# Binder notes: Putative Se/S carrier protein-like domain-containing protein (Bacillota)

Target sequence: MREFFVAFRSRAEAVRFYEDLSSYAISCKLINTPSSAKVGCGLSVKLFAKDMQQAKIVLQRGRYSSAIGFYYFGTNGSAIRL

Starting antibody Fv, heavy chain then light chain, each numbered sequentially as shown: VH: QVQLVQSGAEVKKPGSSVKVSCKASGGSLKNYLLSWVRQAPGQGLEWMGWIVPITGLKNYAQKFQGRVIITADESSNTAYMELNSLKSEDTAVYYCAKEIGFDPDPGLEPSDGAFDIWGQGTMVTVSS VL: DIVLTQTPLSLPVSLGDQASISCRSSQSLLDSNGDNNLHWYLQKPGQSPKLLIYKASNRFSGVPDRFSGSGSGTDFTLKISRVEAEDLGVYFCSQDSSSHTITFGAGTKLELK

Computed backbone of the complex, before any changes:
């Protein structure tokens, strides 16, 4: 099952996004932001691609100013920005 | 022009249920964030919950958890609000409303959050 | 839940008066993007609410420029520079600063003296 992640500059916002998704029963995990995303050290929220539209809507409603972007894992496991 | 047209007035007994419909015209319901808001006679507005029909994502006000069911049927372009275990204090006009600037496939931009289009309202009277 | 307190609950005016309606929030409505997530509606008798102002100060399409919204954080004001007969009705503020809940003020009835 394909996965993606949303990267954040703010750890607090990443945790809040994780909590918001969890309140909607959307399966997700907090992860350290992969270094291959080239956005520095931080937290990201990893989700299944089938939930991408729901996650984007939660993001839109939650007003996360430190959200950087959406990323997939490539064939070598490196982060690819959408 | 986008319009929301609701079902007609209902008279219900305590303990029964009501299901109010909200049909969109001039736009596709699946692309909206749609809220239900009620107003008891002579009172203010009370938000009940919202649905994003394209994903089925929902959120209910705590007060209505367990009693309200909000659904949407894409094929008929119609949303529904069902309120169970009716009491006399549920007597109200029930509105559906859509959110301004909602994007069903957004990037990182936040929504505007206000309701720009409202249905005409459905009076539900609960009396013994 | 975030409580919105409107004052006054009734505002008697003469046509042509300036009117000012206050909405105070129990928590800040200013988000991390710098937007104040407070909105204003007018409900005329027998009608659905209509949007006037969104995000504290943005006039919705078709709303006359005699309506203006201001404020930030917890204190917000709707002003009508010259009241017209079509402006009579009940004004509500609302908020959606939380991603999950929406609340309304109790309303301010703008009515003729």
């Amino acid at each position: 099952m394909r996965e993606f992640f949303v990267a954040f500059r703010s750890r607090a916002e990443a945790v809040r996004f994780y909590e918001d998704l969890s309140s909607y029963a959307i399966s997700c995990k907090l992860i350290n932001t992969p270094s291959s995303a080239k956005v520095g050290c931080g937290l990201s929220v990893k989700l299944f691609a089938k939930d991408m539209q729901q996650a984007k809507i939660v993001l839109q409603r939650g007003r996360y100013s430190s959200a950087i972007g959406f990323y997939y894992f490539g064939t070598n496991g490196s982060a690819i920005r959408l | 022009q986008v319009q929301l047209v609701q079902s007609g007035a209902e008279v219900k007994k305590p303990g029964s249920s009501v299901k109010v419909s909200c049909k969109a015209s001039g736009g596709s319901l699946k692309n909206y964030l749609l809220s239900w808001v009620r107003q008891a006679p002579g009172q203010g507005l009370e938000w009940m919950g919202w649905i994003v029909p394209i994903t089925g994502l929902k959120n209910y006000a705590q007060k209505f958890q367990g009693r309200v069911i909000i659904t949407a049927d894409e094929s008929s372009n119609t949303a529904y609000m069902e309120l169970n275990s009716l009491k006399s204090e549920d007597t109200a006009v029930y509105y559906c409303a859509k959110e301004i600037g909602f994007d069903p496939d957004p990037g990182l931009e936040p929504s505007d959050g206000a309701f720009d289009i409202w249905g005409q309202g459905t009076m539900v009277t609960v009396s013994s | 839940d975030i409580v919105l307190t409107q004052t006054p609950l009734s505002l008697p005016v003469s046509l042509g008066d300036q009117a000012s309606i206050s909405c105070r929030s129990s928590q800040s409505l200013l988000d991390s993007n710098g937007d104040n997530n407070l909105h204003w509606y007018l409900q005329k008798p027998g009608q659905s609410p209509k949007l006037l102002i969104y995000k504290a100060s943005n006039r919705f399409s078709g709303v006359p420029d005699r309506f203006s919204g201001s404020g930030s954080g917890t204190d917000f004001t709707l002003k009508i520079s010259r009241v017209e007969a079509e402006d009579l009705g009940v004004y509500f503020c609302s908020q959606d600063s939380s991603s999950h809940t929406i609340t309304f003020g109790a309303g301010t009835k703008l009515e003729l003296k």

All structures here are computed, and every gain or loss in binding is a prediction, not a measurement.

## CDR-H2 and CDR-L3 near target Y24 and D20

The first variant carries two changes, heavy-chain L57M and light-chain S99G. In the starting design, heavy-chain L57 in CDR-H2 rests against target Y24 and I57, while light-chain S99 in CDR-L3 hydrogen-bonds to target D20. Scoring L57M with S99G suggests better binding to the target, so this variant becomes the parent. M57 keeps both neighbors and also reaches target Q54. G99 loses the bond to D20, but its backbone now hydrogen-bonds to target R61. Elsewhere, three contacts disappear: the heavy-chain T55 backbone bond to Q54, and the salt bridges from light-chain D31 to R63 and from light-chain D96 to R61. Methionine's longer, flexible side chain may explain its extra contact, but the two changes can't be credited separately.

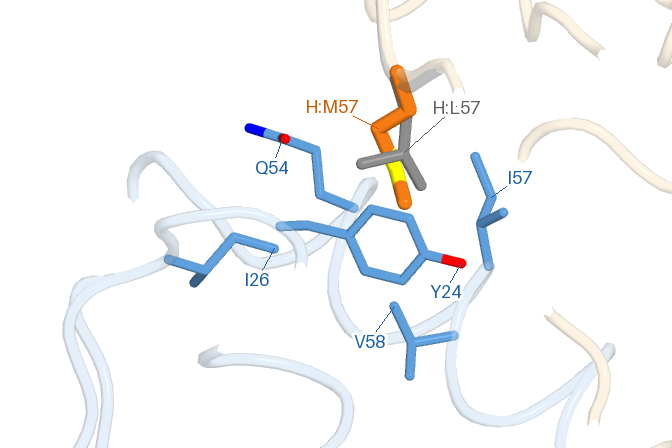
Heavy-chain L57M beside target Y24, Q54 and I57, with the old side chain gray, the new one orange and target residues blue. In every panel, a dashed line is a polar contact in that particular model; the text goes by what most predictions agree on, which may be fewer bonds.

## CDR-H3 and CDR-L3 along target Q53 to R63

The next change is heavy-chain P104V. P104 sits in CDR-H3, where its backbone hydrogen-bonds to target Q53. For the P104V variant, predicted binding to the target probably persists unchanged, and the parent stays as it was. V104 makes the same backbone bond, while nearby heavy-chain P106 loses its contact with target I57. The likely reason for the small effect is that the listed bond doesn't use the side chain.

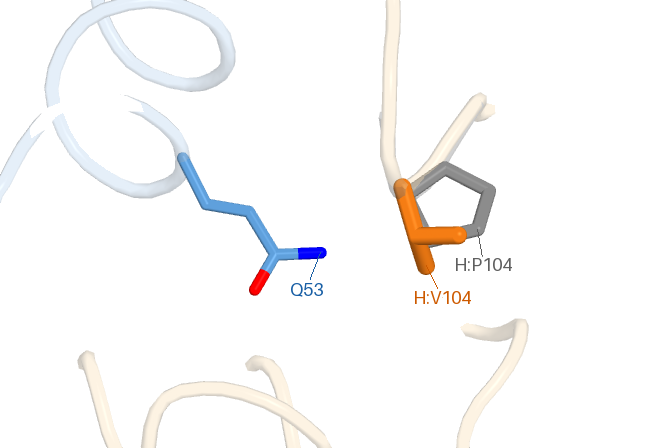
Heavy-chain P104V beside target Q53.

Light-chain D96L replaces an acid in CDR-L3. In the parent, D96 forms a salt bridge with target R63 and a backbone hydrogen bond to the same residue. Versus the parent, D96L is predicted to bind far worse, and it is dropped. L96 rests against target R61 instead. Light-chain D31 regains a salt bridge with R63, and heavy-chain S111 and light-chain S98 gain hydrogen bonds to R61 and R16. Contacts from heavy-chain W50 to Y24, and from light-chain S32 and N33 to S65, are lost. Leucine has no charge to offer an arginine, which probably accounts for much of the loss.

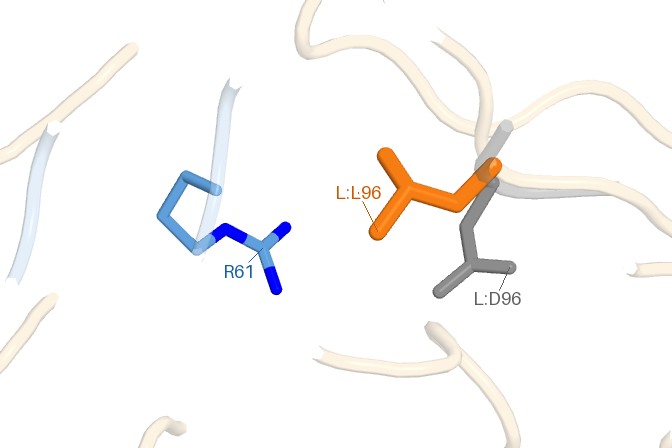
Light-chain D96L near target R61, with the old binder laid onto the new pose.

Another variant combines heavy-chain P110I and G113I, both in CDR-H3. P110 lies against target R63, and G113 makes only slight contact with it. Scoring P110I with G113I suggests poorer binding to the target, so the parent is kept. I110 still lies against R63, and I113 now meets target R61. Light-chain D31 gains a salt bridge with R63, while heavy-chain F102 loses target Q60. These contacts don't explain the result, and the two changes aren't separated.

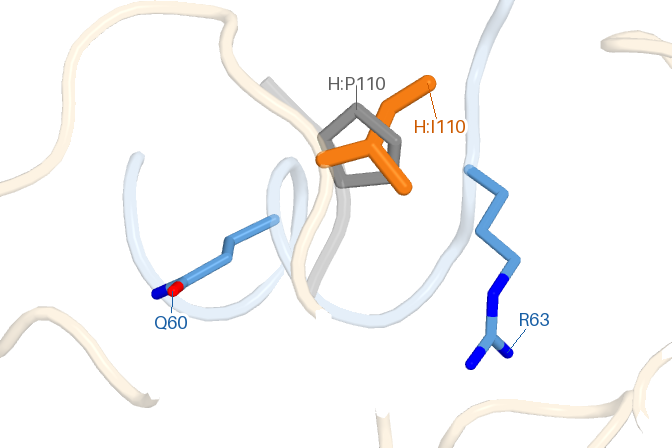
Heavy-chain P110I beside target Q60 and R63.

Two acids go at once in the next variant: heavy-chain D105Y and light-chain D96G. D105, in CDR-H3, forms a salt bridge with target K56. D96 pairs with target R63 as before. For the D105Y and D96G variant, predicted binding to the target probably deteriorates by a wide margin, and the parent stands. The model gives no dependable placement, so new contacts can't be read. Removing two negative charges that face basic residues is a plausible cause, though the share of each is unknown.

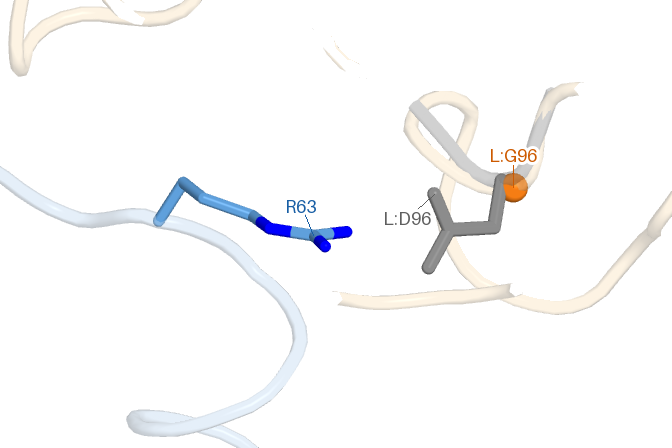
Light-chain D96G near target R63, with the variant laid onto the earlier design's pose.

Light-chain G99Q puts a long polar side chain where the parent has none. G99's backbone hydrogen-bonds to target R61. Versus the parent, G99Q is predicted to bind worse, and it isn't carried forward. Q99 hydrogen-bonds to target D20 and Y24 and touches D20 and R61, but the backbone bond to R61 is gone. Light-chain H100 loses its contact with D20 and its hydrogen bond to Y24, while the light-chain S32 backbone gains a bond to S65. The larger side chain may be crowding H100 out of part of its role.

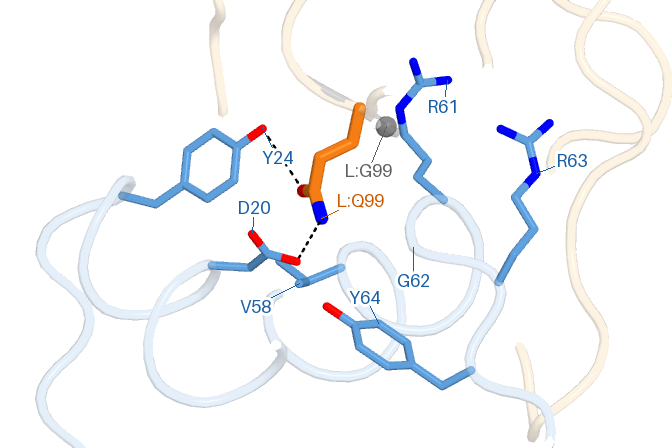
Light-chain G99Q beside target D20, Y24 and R61.

Heavy-chain S111R comes together with light-chain D96S. S111, in CDR-H3, touches target Q60, shares a backbone-to-backbone hydrogen bond with it, and makes a backbone bond to target R63. D96 pairs with R63. Scoring S111R with D96S suggests far poorer binding to the target, and the parent remains. R111 keeps its contact with Q60 and its bond to R63 but loses the backbone-to-backbone bond. S96 has only a marginal contact with R63. Heavy-chain F102 also loses Q60, and light-chain N33 loses S65. Adding a positive charge and removing a negative one beside target arginines probably hurts, but the changes can't be told apart.

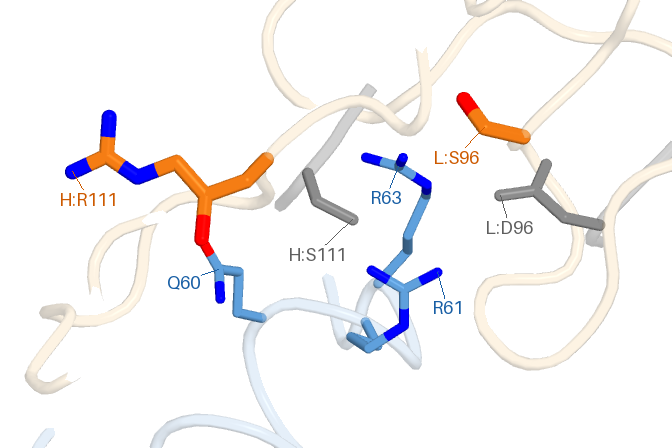
Heavy-chain S111R and light-chain D96S near target Q60, R61 and R63.

## CDR-H2 at target Y24 and I57

Heavy-chain M57N returns to CDR-H2. M57 touches target Y24, Q54 and I57. For the M57N variant, predicted binding to the target probably deteriorates sharply, and M57 stays in the parent. No reliable pose emerges, so N57's contacts are unknown. Asparagine is shorter and more polar than methionine, which likely suits the tyrosine and isoleucine here poorly.

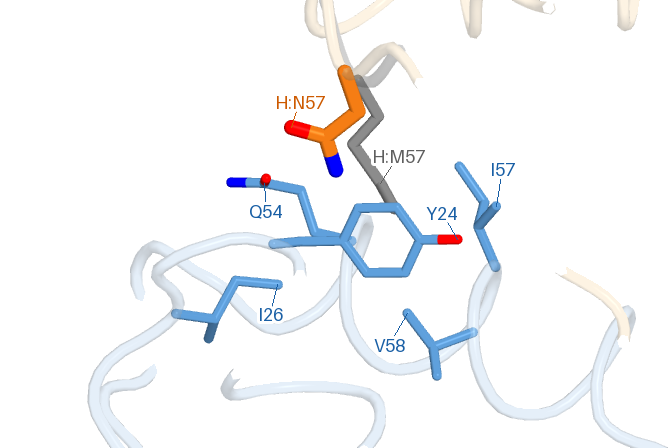
Heavy-chain M57N near target Y24, Q54 and I57, with the variant laid onto the earlier design's pose.

## CDR-H3 and CDR-L3 over target Q60 to R63

Heavy-chain S111A is tried alone. S111 still touches target Q60, with its backbone bonded to Q60 and R63. Versus the parent, S111A is predicted to bind better, and it becomes the new parent. A111 keeps every one of those contacts. The serine hydroxyl had no listed bond to the target, so losing it probably costs little, but the contacts don't show where the gain comes from.

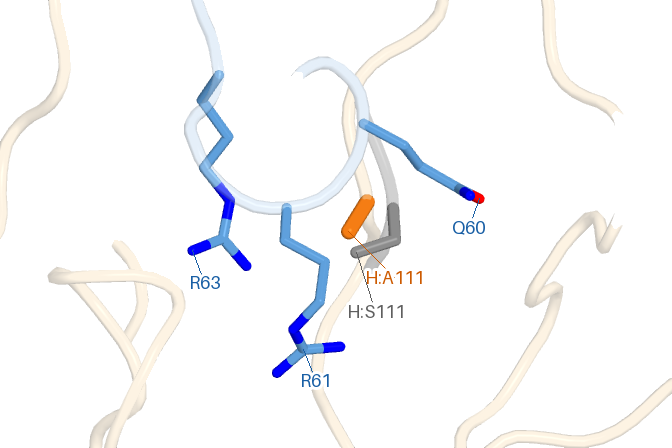
Heavy-chain S111A beside target Q60, R61 and R63.

The next variant joins heavy-chain P110D to light-chain G99N. P110 lies against target R63, and the G99 backbone bonds to target R61. Scoring P110D with G99N suggests far poorer binding to the target, so neither change is kept. The model places the complex too uncertainly to read contacts. An acid near R63 might look attractive on charge alone, yet the pair does badly in prediction, and nothing shows which change is responsible.

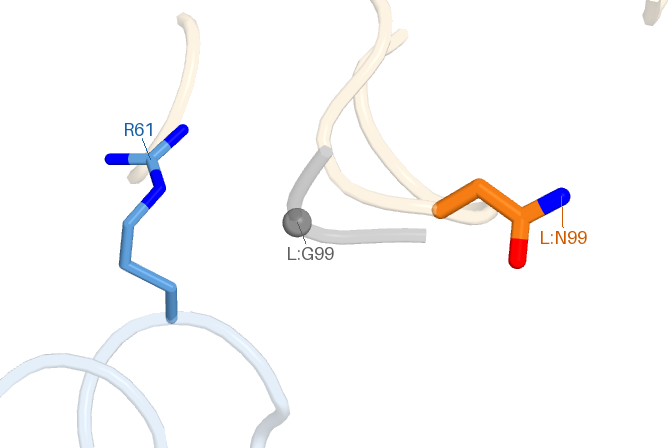
Light-chain G99N near target R61, with the variant laid onto the earlier design's pose.

Heavy-chain P104V is repeated, now with A111 in the parent. P104's backbone again bonds to target Q53. For the P104V variant, predicted binding to the target probably deteriorates this time, and P104 stays. V104 retains the backbone bond. Heavy-chain P106 loses target I57 while M57 gains it, and light-chain S32 adds bonds to S65. The contacts don't explain why the outcome differs from the earlier one.

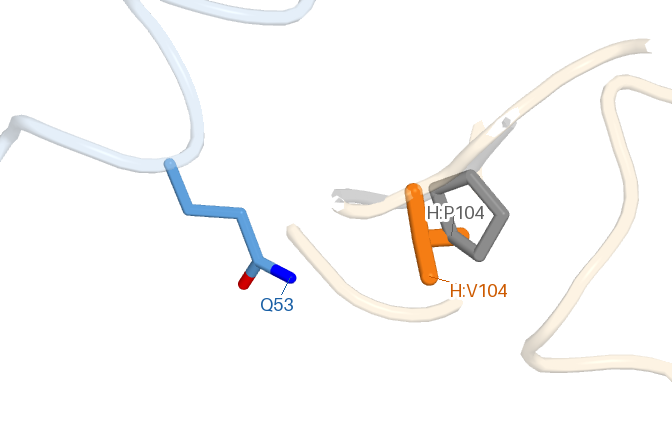
Heavy-chain P104V beside target Q53, in the parent carrying A111.

Heavy-chain E99Y changes an acid in CDR-H3 that forms a salt bridge with target R61. Versus the parent, E99Y is predicted to bind worse, and E99 is retained. Y99 lies against R61 without the salt bridge. Light-chain D96 picks up a salt bridge with R61, but heavy-chain W50 loses its contact there and the A111 backbone loses its bond to R63. Tyrosine's aromatic ring probably can't replace the glutamate's charge.

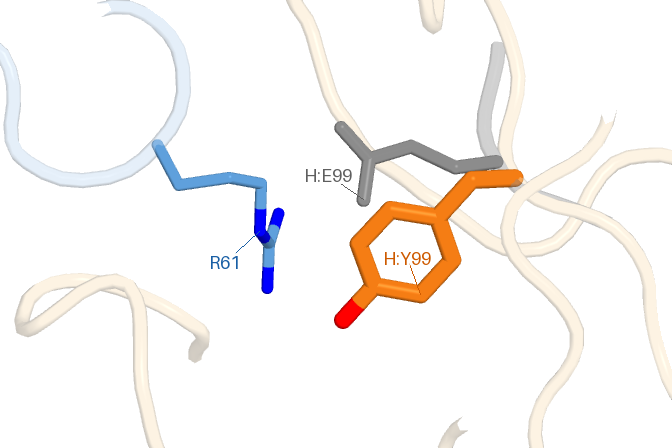
Heavy-chain E99Y beside target R61.

## CDR-L1 and CDR-L3 at target S65 and D20

Light-chain N33E and H100K are made together. N33, in CDR-L1, touches target S65. H100, in CDR-L3, contacts and hydrogen-bonds to both D20 and Y24. Scoring N33E with H100K suggests poorer binding to the target, and the parent is unchanged. E33 touches R63 as well as S65. K100 forms a salt bridge with D20 and a hydrogen bond to S23, but loses Y24. Heavy-chain M57 swaps V58 for I57, and light-chain S32 gains bonds to S65. Lysine lacks histidine's aromatic ring, which may explain the lost tyrosine contact, though E33 could also contribute to the result.

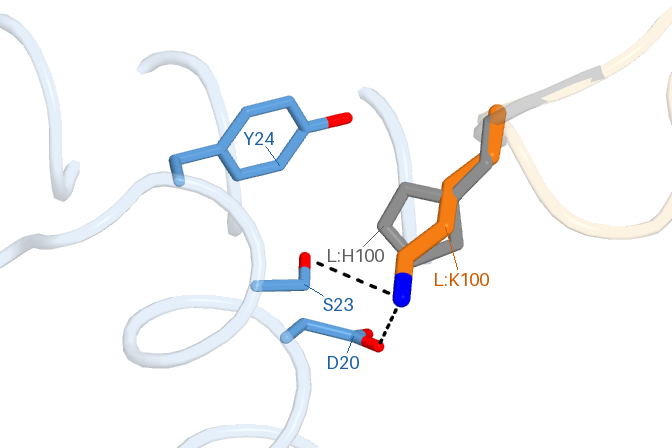
Light-chain H100K beside target D20, S23 and Y24.

## CDR-H3 and its neighbors along the target helix

Heavy-chain P106S alters a CDR-H3 residue that touches target K56, I57 and Q60. For the P106S variant, predicted binding to the target probably persists unchanged, so the parent is kept. S106 hydrogen-bonds to Q60. Contacts from F102 to Q60, P104 to Q53 and D105 to K56 disappear, while CDR-H2 residues I54, T55 and M57 gain contacts with Q53 or I57. These gains may offset the losses.

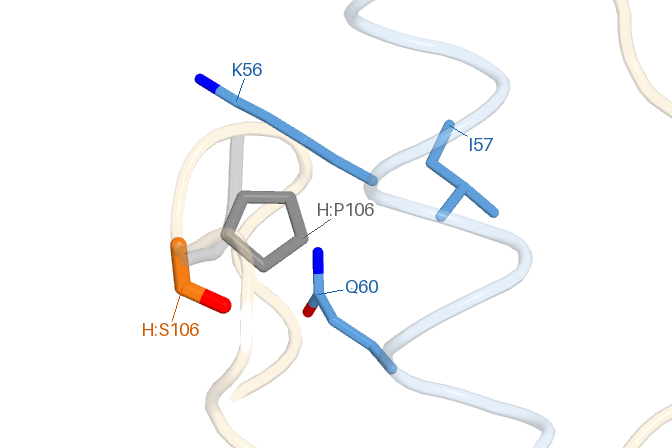
Heavy-chain P106S beside target K56, I57 and Q60.

Heavy-chain L33P and P106I form the next variant. L33, in CDR-H1, rests against target R61, and P106 touches K56, I57 and Q60. Versus the parent, L33P with P106I is predicted to bind far worse, and both are dropped. No trustworthy pose is available, so the contacts can't explain the loss or divide it between the changes.

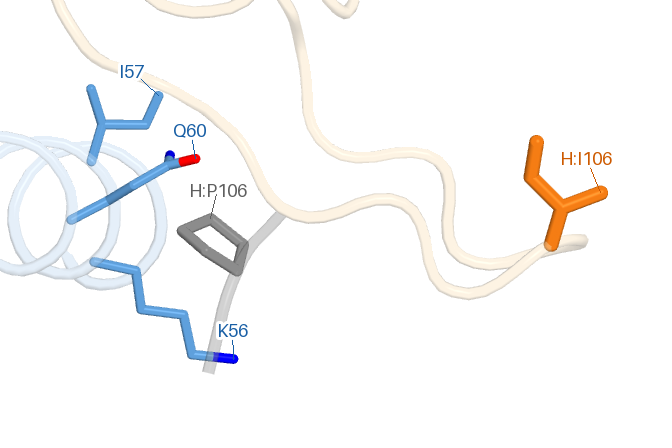
Heavy-chain P106I near target K56, I57 and Q60, with the variant laid onto the earlier design's pose.

Heavy-chain P104V appears again, paired with light-chain I102V. P104's backbone bonds to target Q53, and I102, in CDR-L3, has no steady contact with the target. Scoring P104V with I102V suggests unchanged binding to the target, and the parent remains. V104 keeps its bond and V102 still has no steady contact. Heavy-chain M57 trades V58 for I57, while R61 loses W50 and gains A111. Swapping one small nonpolar side chain for another away from the target probably matters little.

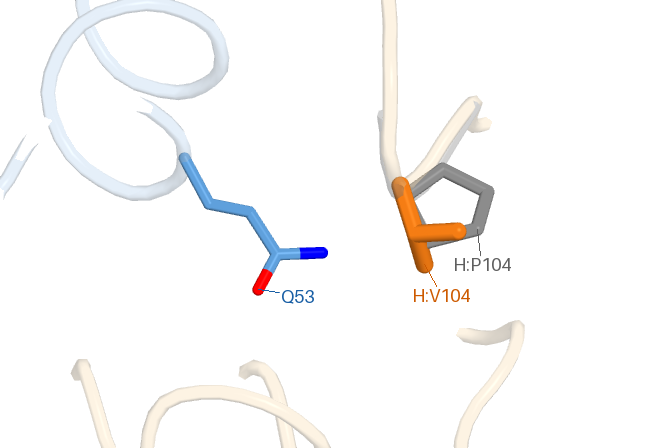
Heavy-chain P104V beside target Q53, in the variant that also carries light-chain I102V.

Heavy-chain G107T is paired with light-chain S97N. G107, in CDR-H3, makes slight contact with target F70, and S97, in CDR-L3, makes slight contact with R63. For the G107T and S97N variant, predicted binding to the target probably deteriorates, and neither change is adopted. T107 grazes L59 and F70, and the N97 backbone bonds to R63. Heavy-chain M57 gains I57, and light-chain N33 bonds to the R63 backbone. The added contacts don't explain the poorer prediction.

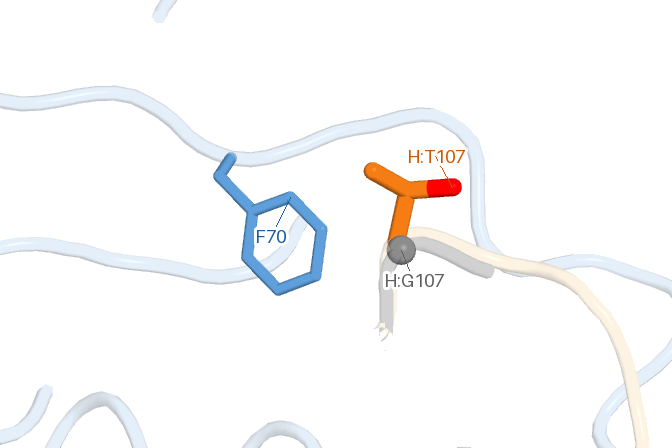
Heavy-chain G107T beside target F70.

The best design carries heavy-chain L57M and S111A with light-chain S99G, and is predicted to bind far better than the starting Fv.

Final Fv, heavy chain then light chain: VH: QVQLVQSGAEVKKPGSSVKVSCKASGGSLKNYLLSWVRQAPGQGLEWMGWIVPITGMKNYAQKFQGRVIITADESSNTAYMELNSLKSEDTAVYYCAKEIGFDPDPGLEPADGAFDIWGQGTMVTVSS VL: DIVLTQTPLSLPVSLGDQASISCRSSQSLLDSNGDNNLHWYLQKPGQSPKLLIYKASNRFSGVPDRFSGSGSGTDFTLKISRVEAEDLGVYFCSQDSSGHTITFGAGTKLELK

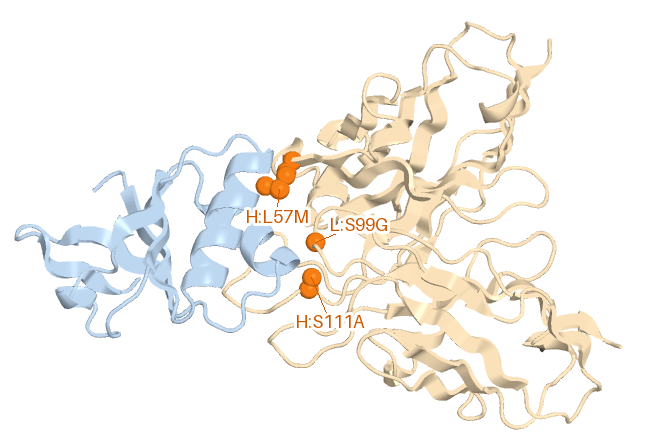
The whole final complex, with the target pale blue, the binder pale orange and the side chains that differ from the start as orange spheres.

## What this target wants from a binder

The predictions favor acids facing the target's basic residues. Light-chain D96 at R63 is the clearest case: leucine alone is far worse, and glycine and serine also fare badly, though each came with another change. Heavy-chain E99 at R61 is similar, since tyrosine does worse. The D105 salt bridge with K56 is less certain, because P106S loses it without a predicted penalty. Charge alone isn't enough either, as the variant with P110D shows.

At heavy-chain 57, beside target Y24, a flexible nonpolar side chain is favored and asparagine is best avoided. Methionine looks at least acceptable, but its advantage over leucine was never tested apart from S99G. At light-chain 99, glycine is favored over glutamine; asparagine did badly only alongside P110D. Light-chain H100 is worth keeping for its contacts with D20 and Y24, with some doubt because H100K came with N33E.

Heavy-chain 111 favors small alanine, with its backbone bonded to Q60 and R63; arginine there is a poor bet, though it was tried only with D96S. Position 104 tolerates valine at best, with no predicted gain. P106 accepts serine, while isoleucine remains unresolved because it came with L33P.